# Reshaping an antibody against a MoaD/ThiS family protein

The target, a MoaD/ThiS family protein from Brevundimonas, presents a chemically mixed surface. Hydrophobic side chains lie beside glycine-containing loops with exposed backbone, and both acidic and basic residues stand nearby. An antibody has to cover the greasy parts without stranding polar groups or crowding like charges.

Target sequence: MTQAATIKIVFFGRPADRFGGERMIDGPQGGLRMSDLRRRIAITADGGDILLDPAIRGAVDGVECDDDAWVSPGQEAAFFSIFSGG

Starting antibody Fv: VH: EVQLVESGGGLVQPGGSLRLSCAASGFTVSSYVIHWVRQAPGKGLEWVAATYAYSGETTYADSVKGRFTISADTSKNTAYLQMNSLRAEDTAVYYCARQADGLLGSFDYWGQGTLVTVSS VL: DIQMTQSPSSLSASVGDRVTITCRASQSVHFVLAWYQQKPGKAPKLLIYSALRLHSGVPSRFSGSRSGTDFTLTISSLQPEDFATYYCQQSFSGTTFGQGTKVEIK

The predicted pose of the binder on its target:
Amino acid sequence: MTQAATIKIVFFGRPADRFGGERMIDGPQGGLRMSDLRRRIAITADGGDILLDPAIRGAVDGVECDDDAWVSPGQEAAFFSIFSGG
Amino acid sequence: EVQLVESGGGLVQPGGSLRLSCAASGFTVSSYVIHWVRQAPGKGLEWVAATYAYSGETTYADSVKGRFTISADTSKNTAYLQMNSLRAEDTAVYYCARQADGLLGSFDYWGQGTLVTVSS
Amino acid sequence: DIQMTQSPSSLSASVGDRVTITCRASQSVHFVLAWYQQKPGKAPKLLIYSALRLHSGVPSRFSGSRSGTDFTLTISSLQPEDFATYYCQQSFSGTTFGQGTKVEIK
């Protein structure tokens, strides 16, 4: 059975320097927008405010997307800077 | 349309220097992360350096830190690799490549490469 | 730093065969993995990005898969033009290529 309330979030680039490589976050059964996910992490994680920097890009299931994109439980979200390893 | 053309390769003695150029057309070089990747004869691909001229960020492989400098000149739409203190193990074909927008760190366009030979 | 280990180093196969190439990351790189094809004397060409996604213009016989830190590139029915060397690339932390897999057609 899929765990419908949980979203995996991957970080790379500058966000990973701040929080490490991943988190699991509870979300609504129907999902939420990437902008809402970004805001939830910014509030709940130490140093999470880096995700409010507009230079931090998002992806869902390995496809880059804007903040209007929907993410559902069972999918894998990512927040990243395009310059990694630096 | 999108093209990258490397130049500046050649034969150089150990301890010498060369400057490679990566001339871009069909896109603005400062808007993309530009990479240098090298391939020694008969060997695999080795990442060398990257620059994002928009932010001024650069990064280097450990094997070249302190000897190589990556840069870009936006007025000429060209990236550069200044290679100093060259060693025999730096002998390779040097490619420049563009990091694709939206493809999560993949390189969508590559130049044809320029050969650097470091030999006494 | 993250090491990418490809296997096999080389293989020979007949036209029509299913070919599988593997790449193992020394630590998690999540989906941030690409596959490239390189023909002799040419620059590499992107085949697969984000571990699973087919790049525009790449024939559908190419596919990628991921299981943990193990990644595969599959050619479902090998064609004569698929003679080449294949590389995986992680860009999750820095950029690292696998050592390559040479595919030879009998």

Every structure and binding outcome here is a computed prediction, and none comes from an assay. HC and LC mark the antibody's heavy and light chains, and residues without either label belong to the target. Numbering runs sequentially along each chain. Each round alters the working design, the best so far, and is judged against it.

## 1. HC Q99E and HC L104W

Both swaps fall in CDR-H3. HC Gln99 hydrogen-bonds to the backbone of Ile82, while HC Leu104 packs against Ala59, Gly62 and Phe80.

The double mutant is classified as strongly affinity-reducing in the prediction, and the working design stands. No reliable complex emerges. Glutamate lacks glutamine's hydrogen-bond donor, and tryptophan may be too large for the space leucine fills, so either could be responsible.

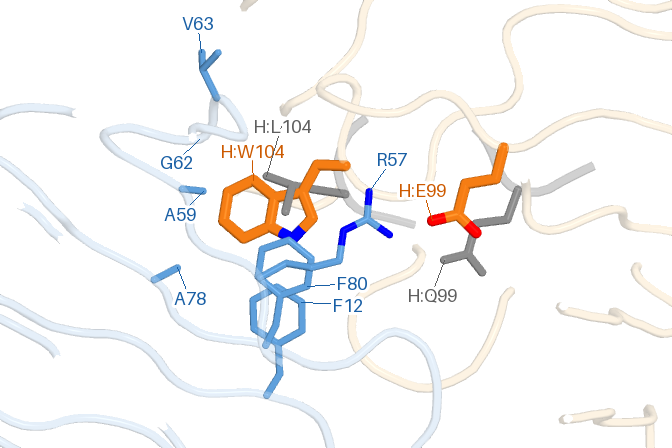
HC L104W and HC Q99E are shown near Phe12, Arg57, Ala59, Gly62 and Phe80, with old side chains gray, new ones orange and target residues blue. Dashes in these pictures mark polar contacts in a single prediction; the description keeps to bonds found in a majority of the models.

## 2. LC Y49L and LC S91D

The framework residue LC Tyr49 only grazes Gly62, and LC Ser91 in CDR-L3 has no lasting contact with the target.

This pair tends to worsen predicted binding greatly and is dropped. The model cannot place the antibody with confidence, which such sparse contacts do not explain. These residues may instead support the neighboring loops.

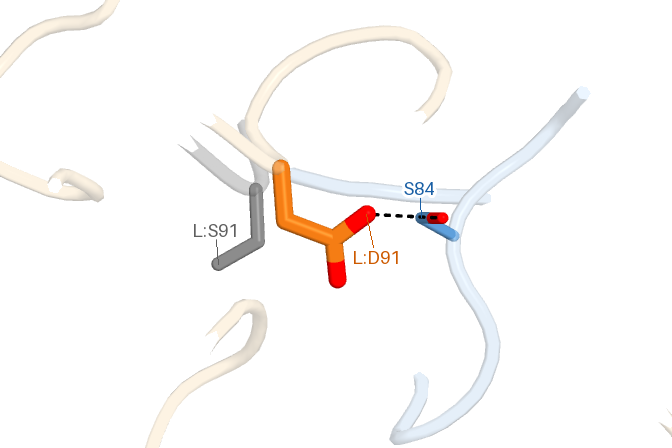
LC S91D is shown with Ser84.

## 3. LC Y49S and LC S50R

Next to LC Tyr49 and its faint contact, LC Ser50 of CDR-L2 rests on Gly62 and hydrogen-bonds to its backbone.

In this variant, the modelled interaction is severely weakened, so neither swap is kept. No convincing binding mode remains. Arginine may not fit so close to the target's backbone, although removing the tyrosine ring could also be the cause.

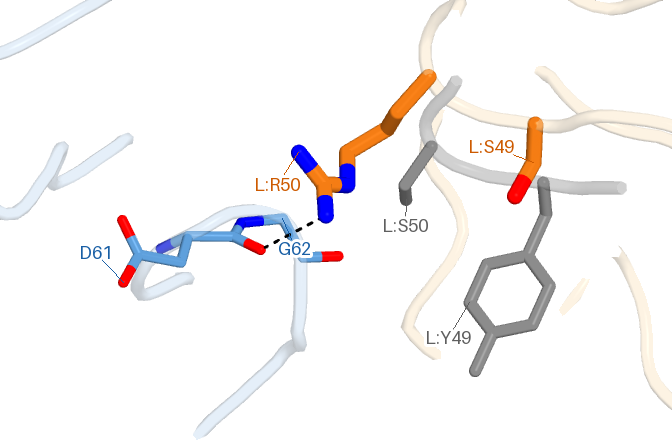
LC S50R and LC Y49S are shown with Asp61 and Gly62.

## 4. HC G102V

HC Gly102, in CDR-H3, hydrogen-bonds to Glu64 through its own backbone.

The mutant's predicted class is strongly affinity-reducing, and glycine stays. The antibody no longer finds a dependable position on the target. Glycine allows tight approaches and backbone angles that a branched residue resists, so valine probably crowds the contact or distorts the loop.

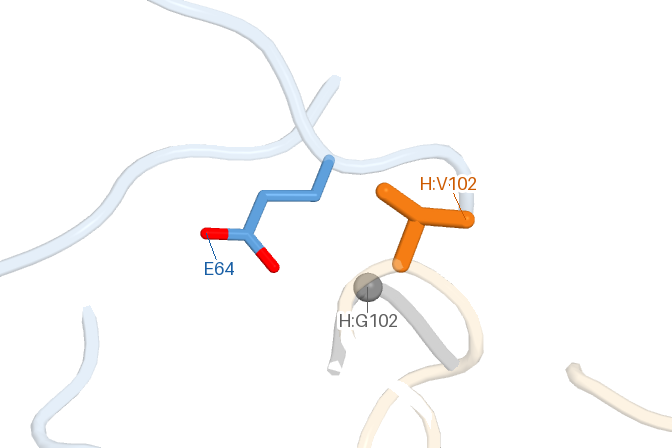
HC G102V is shown with Glu64.

## 5. HC T58I and LC S50A

HC Thr58 in CDR-H2 just brushes Phe83. LC Ser50 supplies the hydroxyl that bonds to the Gly62 backbone.

Together, these swaps tend to leave computed binding about the same, and the working design is unchanged. HC Ile58 remains peripheral, and LC Ala50 still packs on Gly62 without the hydrogen bond. Elsewhere, HC Thr59 and LC Gly94 pick up contacts with Gly85. Small size may matter more than the hydroxyl at LC position 50, though those gains could mask a loss.

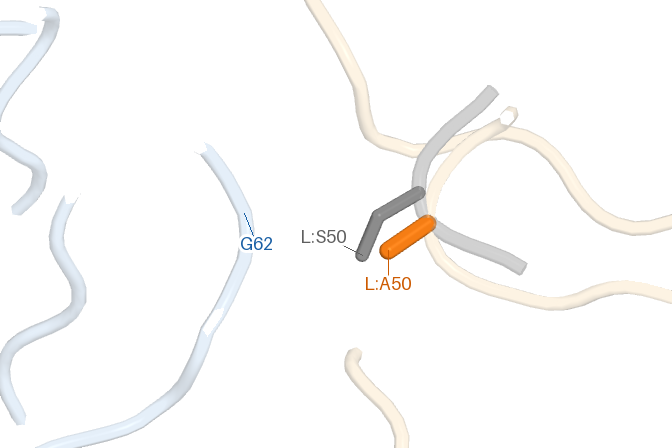
LC S50A is shown with Gly62.

## 6. LC H30M

LC His30, in CDR-L1, lies against Val10 and Glu22.

In the H30M variant, the predicted interaction is weakened, so histidine is retained. Methionine keeps the Val10 contact but loses Glu22. A polar ring seems better suited than a flexible, nonpolar chain to this border between a hydrophobic residue and an acid.

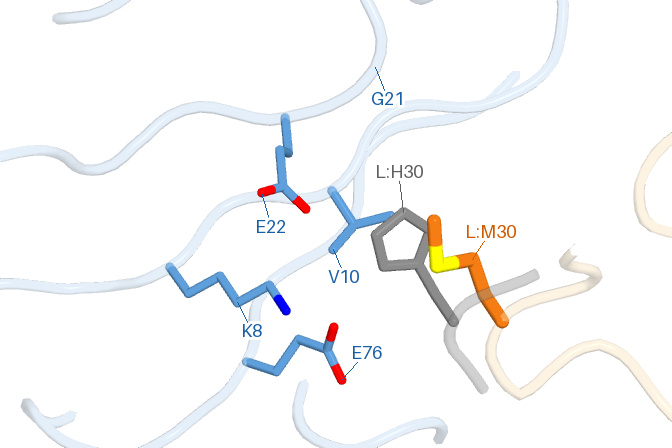
LC H30M is shown with Lys8, Val10, Gly21, Glu22 and Glu76.

## 7. HC A50I

HC Ala50 in CDR-H2 touches Phe83, as do HC Val33, HC Tyr52, HC Glu57 and HC Thr59.

This mutant is classed as sharply affinity-reducing by the model and is discarded. It yields no trustworthy complex. Alanine probably leaves room for the target's ring among these residues, and isoleucine would intrude on that room.

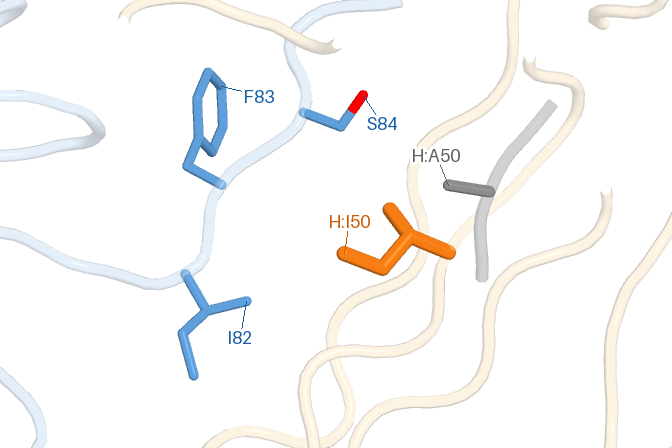
HC A50I is shown with Ile82, Phe83 and Ser84.

## 8. HC T58S and LC S50D

HC Thr58 again starts at the fringe of Phe83, and LC Ser50 starts bonded to the Gly62 backbone.

This combination tends to worsen predicted binding drastically and goes no further. The docking becomes uncertain. Aspartate is the likelier culprit, since it brings a negative charge toward a loop carrying Asp61 and Glu64, but the HC swap cannot be excluded.

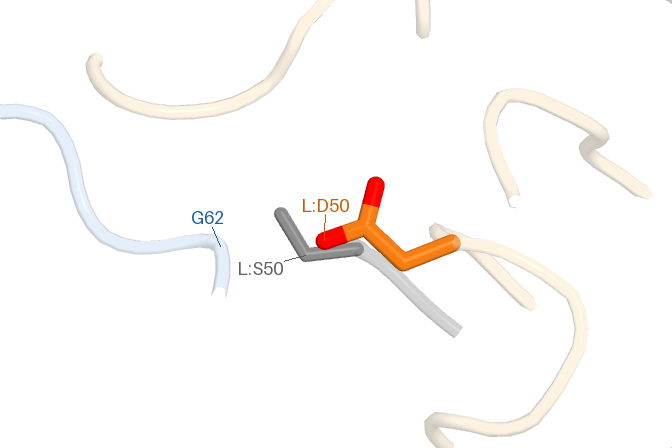
LC S50D is shown with Gly62.

## 9. LC R53Y and LC G94K

LC Arg53 in CDR-L2 packs against Val63. LC Gly94 in CDR-L3 has only a glancing contact with Ser84.

In this variant, the predicted interaction is strengthened, and both swaps enter the working design. LC Tyr53 covers Gly62 as well as Val63 and hydrogen-bonds to the Asp61 backbone, while LC Lys94 merely skims Ser84, Gly85 and Gly86. HC Thr59 also gains Gly85, and HC Leu104 gains Phe12 and Glu64. A flat ring with a hydroxyl plausibly suits the exposed backbone here, but the round does not separate the two swaps.

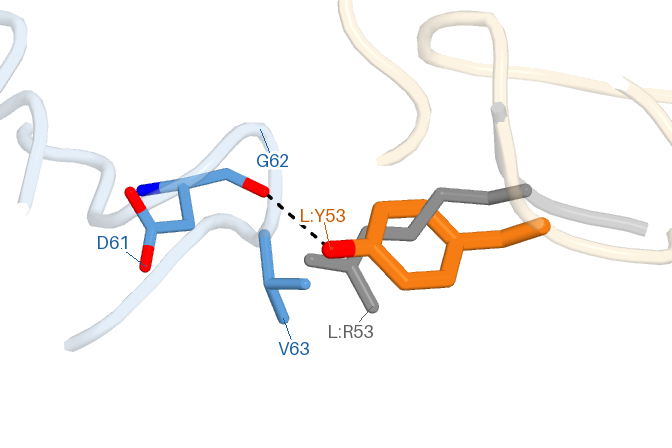
LC R53Y is shown with Asp61, Gly62 and Val63.

## 10. HC S55R and LC F92Y

HC Ser55 in CDR-H2 makes no consistent target contact, whereas LC Phe92 in CDR-L3 packs against Phe12.

The prediction classifies the double mutant as affinity-enhancing, and it becomes the working design. LC Tyr92 keeps the Phe12 contact and adds a hydrogen bond to the Phe11 backbone. HC Arg55 packs against Arg14, despite their like charges. LC Phe31 also gains Phe12, while HC Leu104 loses Glu64. Adding a hydrogen bond without giving up a ring is an attractive explanation, though this round alone cannot assign the credit.

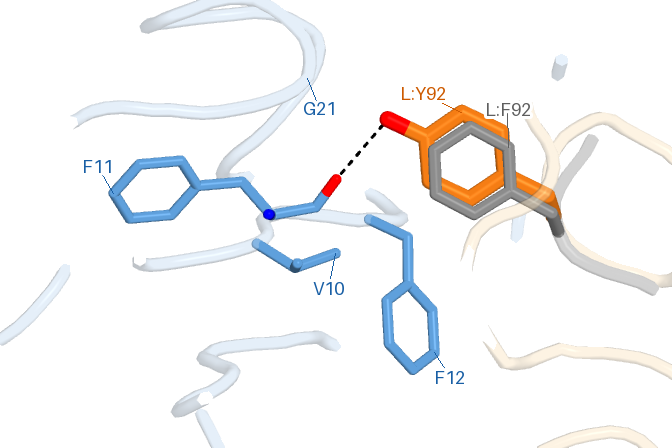
LC F92Y is shown with Val10, Phe11, Phe12 and Gly21.

## 11. HC D101E and LC Y53Q

HC Asp101 in CDR-H3 forms a salt bridge with Arg57 but sits near the like-charged Glu64. LC Tyr53 spans Asp61, Gly62 and Val63.

These swaps tend to worsen modelled binding and are set aside. HC Glu101 keeps the salt bridge and escapes Glu64, but LC Gln53 touches only Val63, and HC Leu104 loses Ala59. The missing tyrosine contacts are a plausible cause, although the longer acid may also shift CDR-H3.

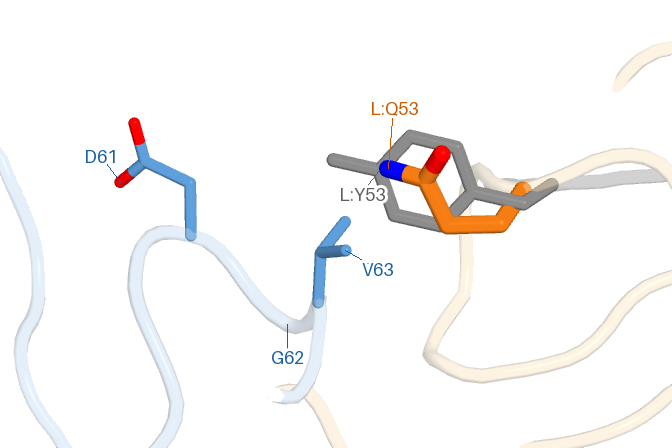
LC Y53Q is shown with Asp61, Gly62 and Val63.

## 12. HC R55W

HC Arg55 lies against Arg14, a helical residue of the target.

In the R55W variant, the computed interaction is weakened, and arginine remains. Tryptophan can stack on arginine, but here it forms no stable target contact, and HC Leu104 again loses Ala59. The bulky ring may disturb CDR-H2, but the contacts do not settle the cause.

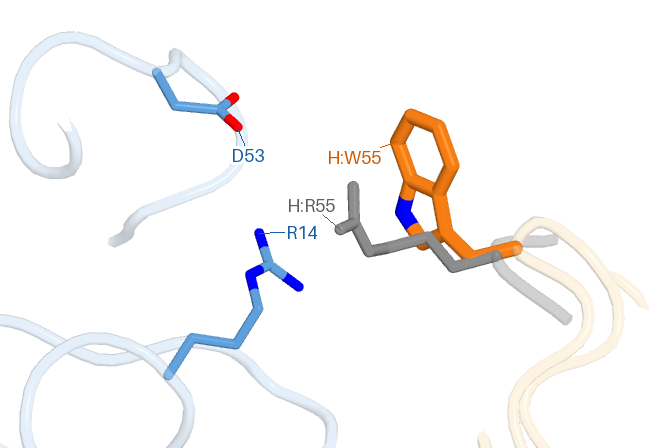
HC R55W is shown with Arg14 and Asp53.

## 13. HC L104I

HC Leu104 now packs against Phe12, Ala59, Gly62 and Phe80.

The mutant's predicted class is affinity-enhancing, and isoleucine joins the working design. It keeps Phe12, Gly62 and Phe80 and trades Ala59 for Glu64, while LC Phe31 loses its contact with Glu76. Leucine and isoleucine are isomers, so the gain probably comes from shape, with branching nearer the backbone fitting this hydrophobic patch better.

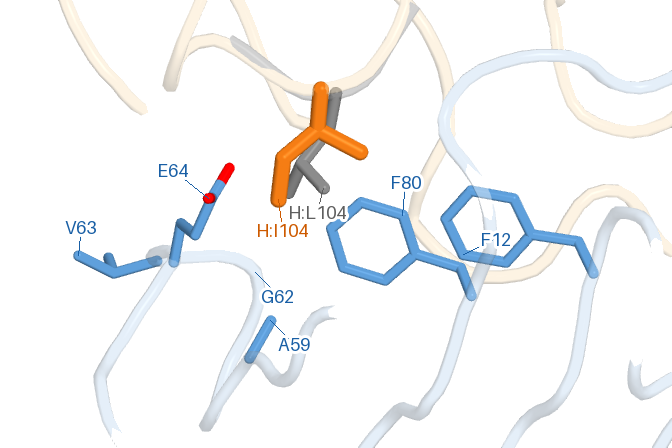
HC L104I is shown with Phe12, Ala59, Gly62, Val63, Glu64 and Phe80.

## 14. LC F31I and LC Y92L

LC Phe31 in CDR-L1 contacts Phe12, Gly62 and Ala78. LC Tyr92 also packs on Phe12 and bonds to the Phe11 backbone.

This pair tends to worsen predicted binding severely, so both aromatic residues stay. The model offers no credible complex. Hydrophobicity alone appears insufficient around Phe12, though the loss could stem from either ring or from the tyrosine hydroxyl.

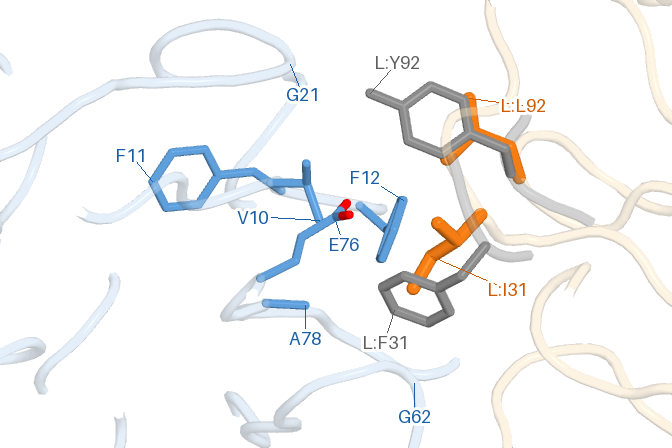
LC F31I and LC Y92L are shown with Phe11, Phe12, Gly62, Glu76 and Ala78.

## 15. HC R55S

This swap restores the starting serine in place of HC Arg55, which packs against Arg14.

In the R55S variant, the predicted interaction is roughly preserved, and the working design keeps arginine. Serine does not engage the target, while HC Ala50 regains contact with Phe83. The Arg14 contact therefore seems to add little. This points to LC F92Y as the source of the gain in round 10, and suggests that tryptophan brought a penalty of its own in round 12.

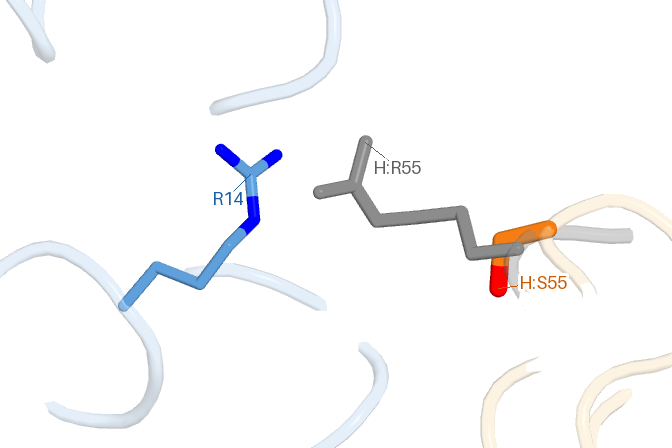
HC R55S is shown with Arg14.

## 16. HC E57I

HC Glu57 in CDR-H2 packs against Phe83.

The mutant is classified as affinity-reducing in the prediction and is not adopted. Isoleucine still touches Phe83, and HC Ala50 joins it, so the contacts do not explain the decline. Glutamate may help by remaining solvated or by offsetting nearby positive charge.

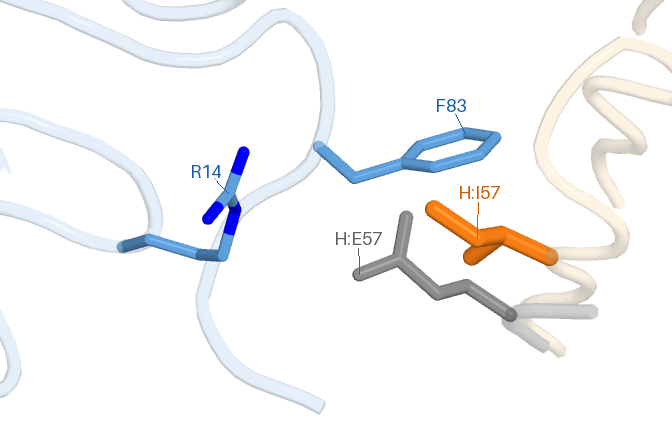
HC E57I is shown with Arg14 and Phe83.

## The resulting design

The best design is the one from round 13, carrying HC S55R, HC L104I, LC R53Y, LC F92Y and LC G94K. Its interface is modelled with confidence, and it is predicted to bind far better than the starting antibody.

Final sequence: VH: EVQLVESGGGLVQPGGSLRLSCAASGFTVSSYVIHWVRQAPGKGLEWVAATYAYRGETTYADSVKGRFTISADTSKNTAYLQMNSLRAEDTAVYYCARQADGLIGSFDYWGQGTLVTVSS VL: DIQMTQSPSSLSASVGDRVTITCRASQSVHFVLAWYQQKPGKAPKLLIYSALYLHSGVPSRFSGSRSGTDFTLTISSLQPEDFATYYCQQSYSKTTFGQGTKVEIK

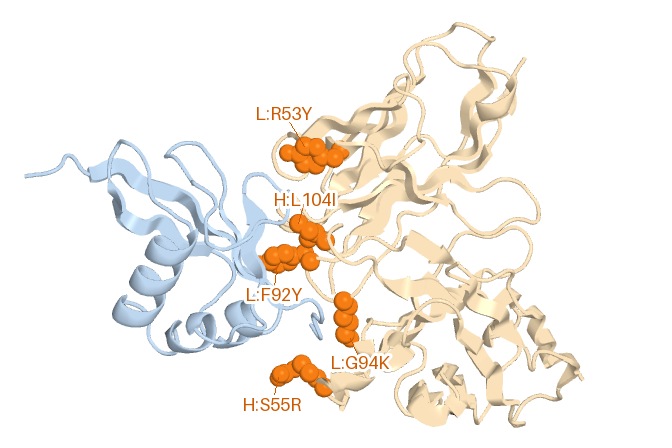
The whole final complex is shown with the target pale blue, the antibody pale orange and the side chains that differ from the start as orange spheres.

## What this target wants

The predictions favor close-fitting cover for two hydrophobic patches. Around Phe12 and Phe80, they favor isoleucine at HC 104, with LC Phe31, LC Val32 and LC Tyr92 gathered on Phe12. Around Ile82 and Phe83, HC Val33 and HC Tyr52 provide packing, HC Glu57 and HC Thr59 flank the ring, and HC 50 is best left small.

Exposed target backbone supplies much of the polar recognition. The preferred design bonds LC Tyr92 to Phe11, LC Tyr53 to Asp61, HC Gln99 to Ile82 and HC Thr59 to Gly85. It keeps a small neutral residue at LC 50, glycine at HC 102 and histidine at LC 30. Salt bridges join HC Asp101 to Arg57 and LC Arg66 to Glu76, while HC 55 accepts serine or arginine.

The predictions disfavor added bulk at HC 50 and HC 102, tryptophan at HC 55, and the nonpolar replacements tried at LC 30 and HC 57. Evidence from paired swaps, which is less certain, also warns against charge at LC 50, LC 91 or HC 99, tryptophan at HC 104, and removing the rings at LC 31, 49, 53 and 92.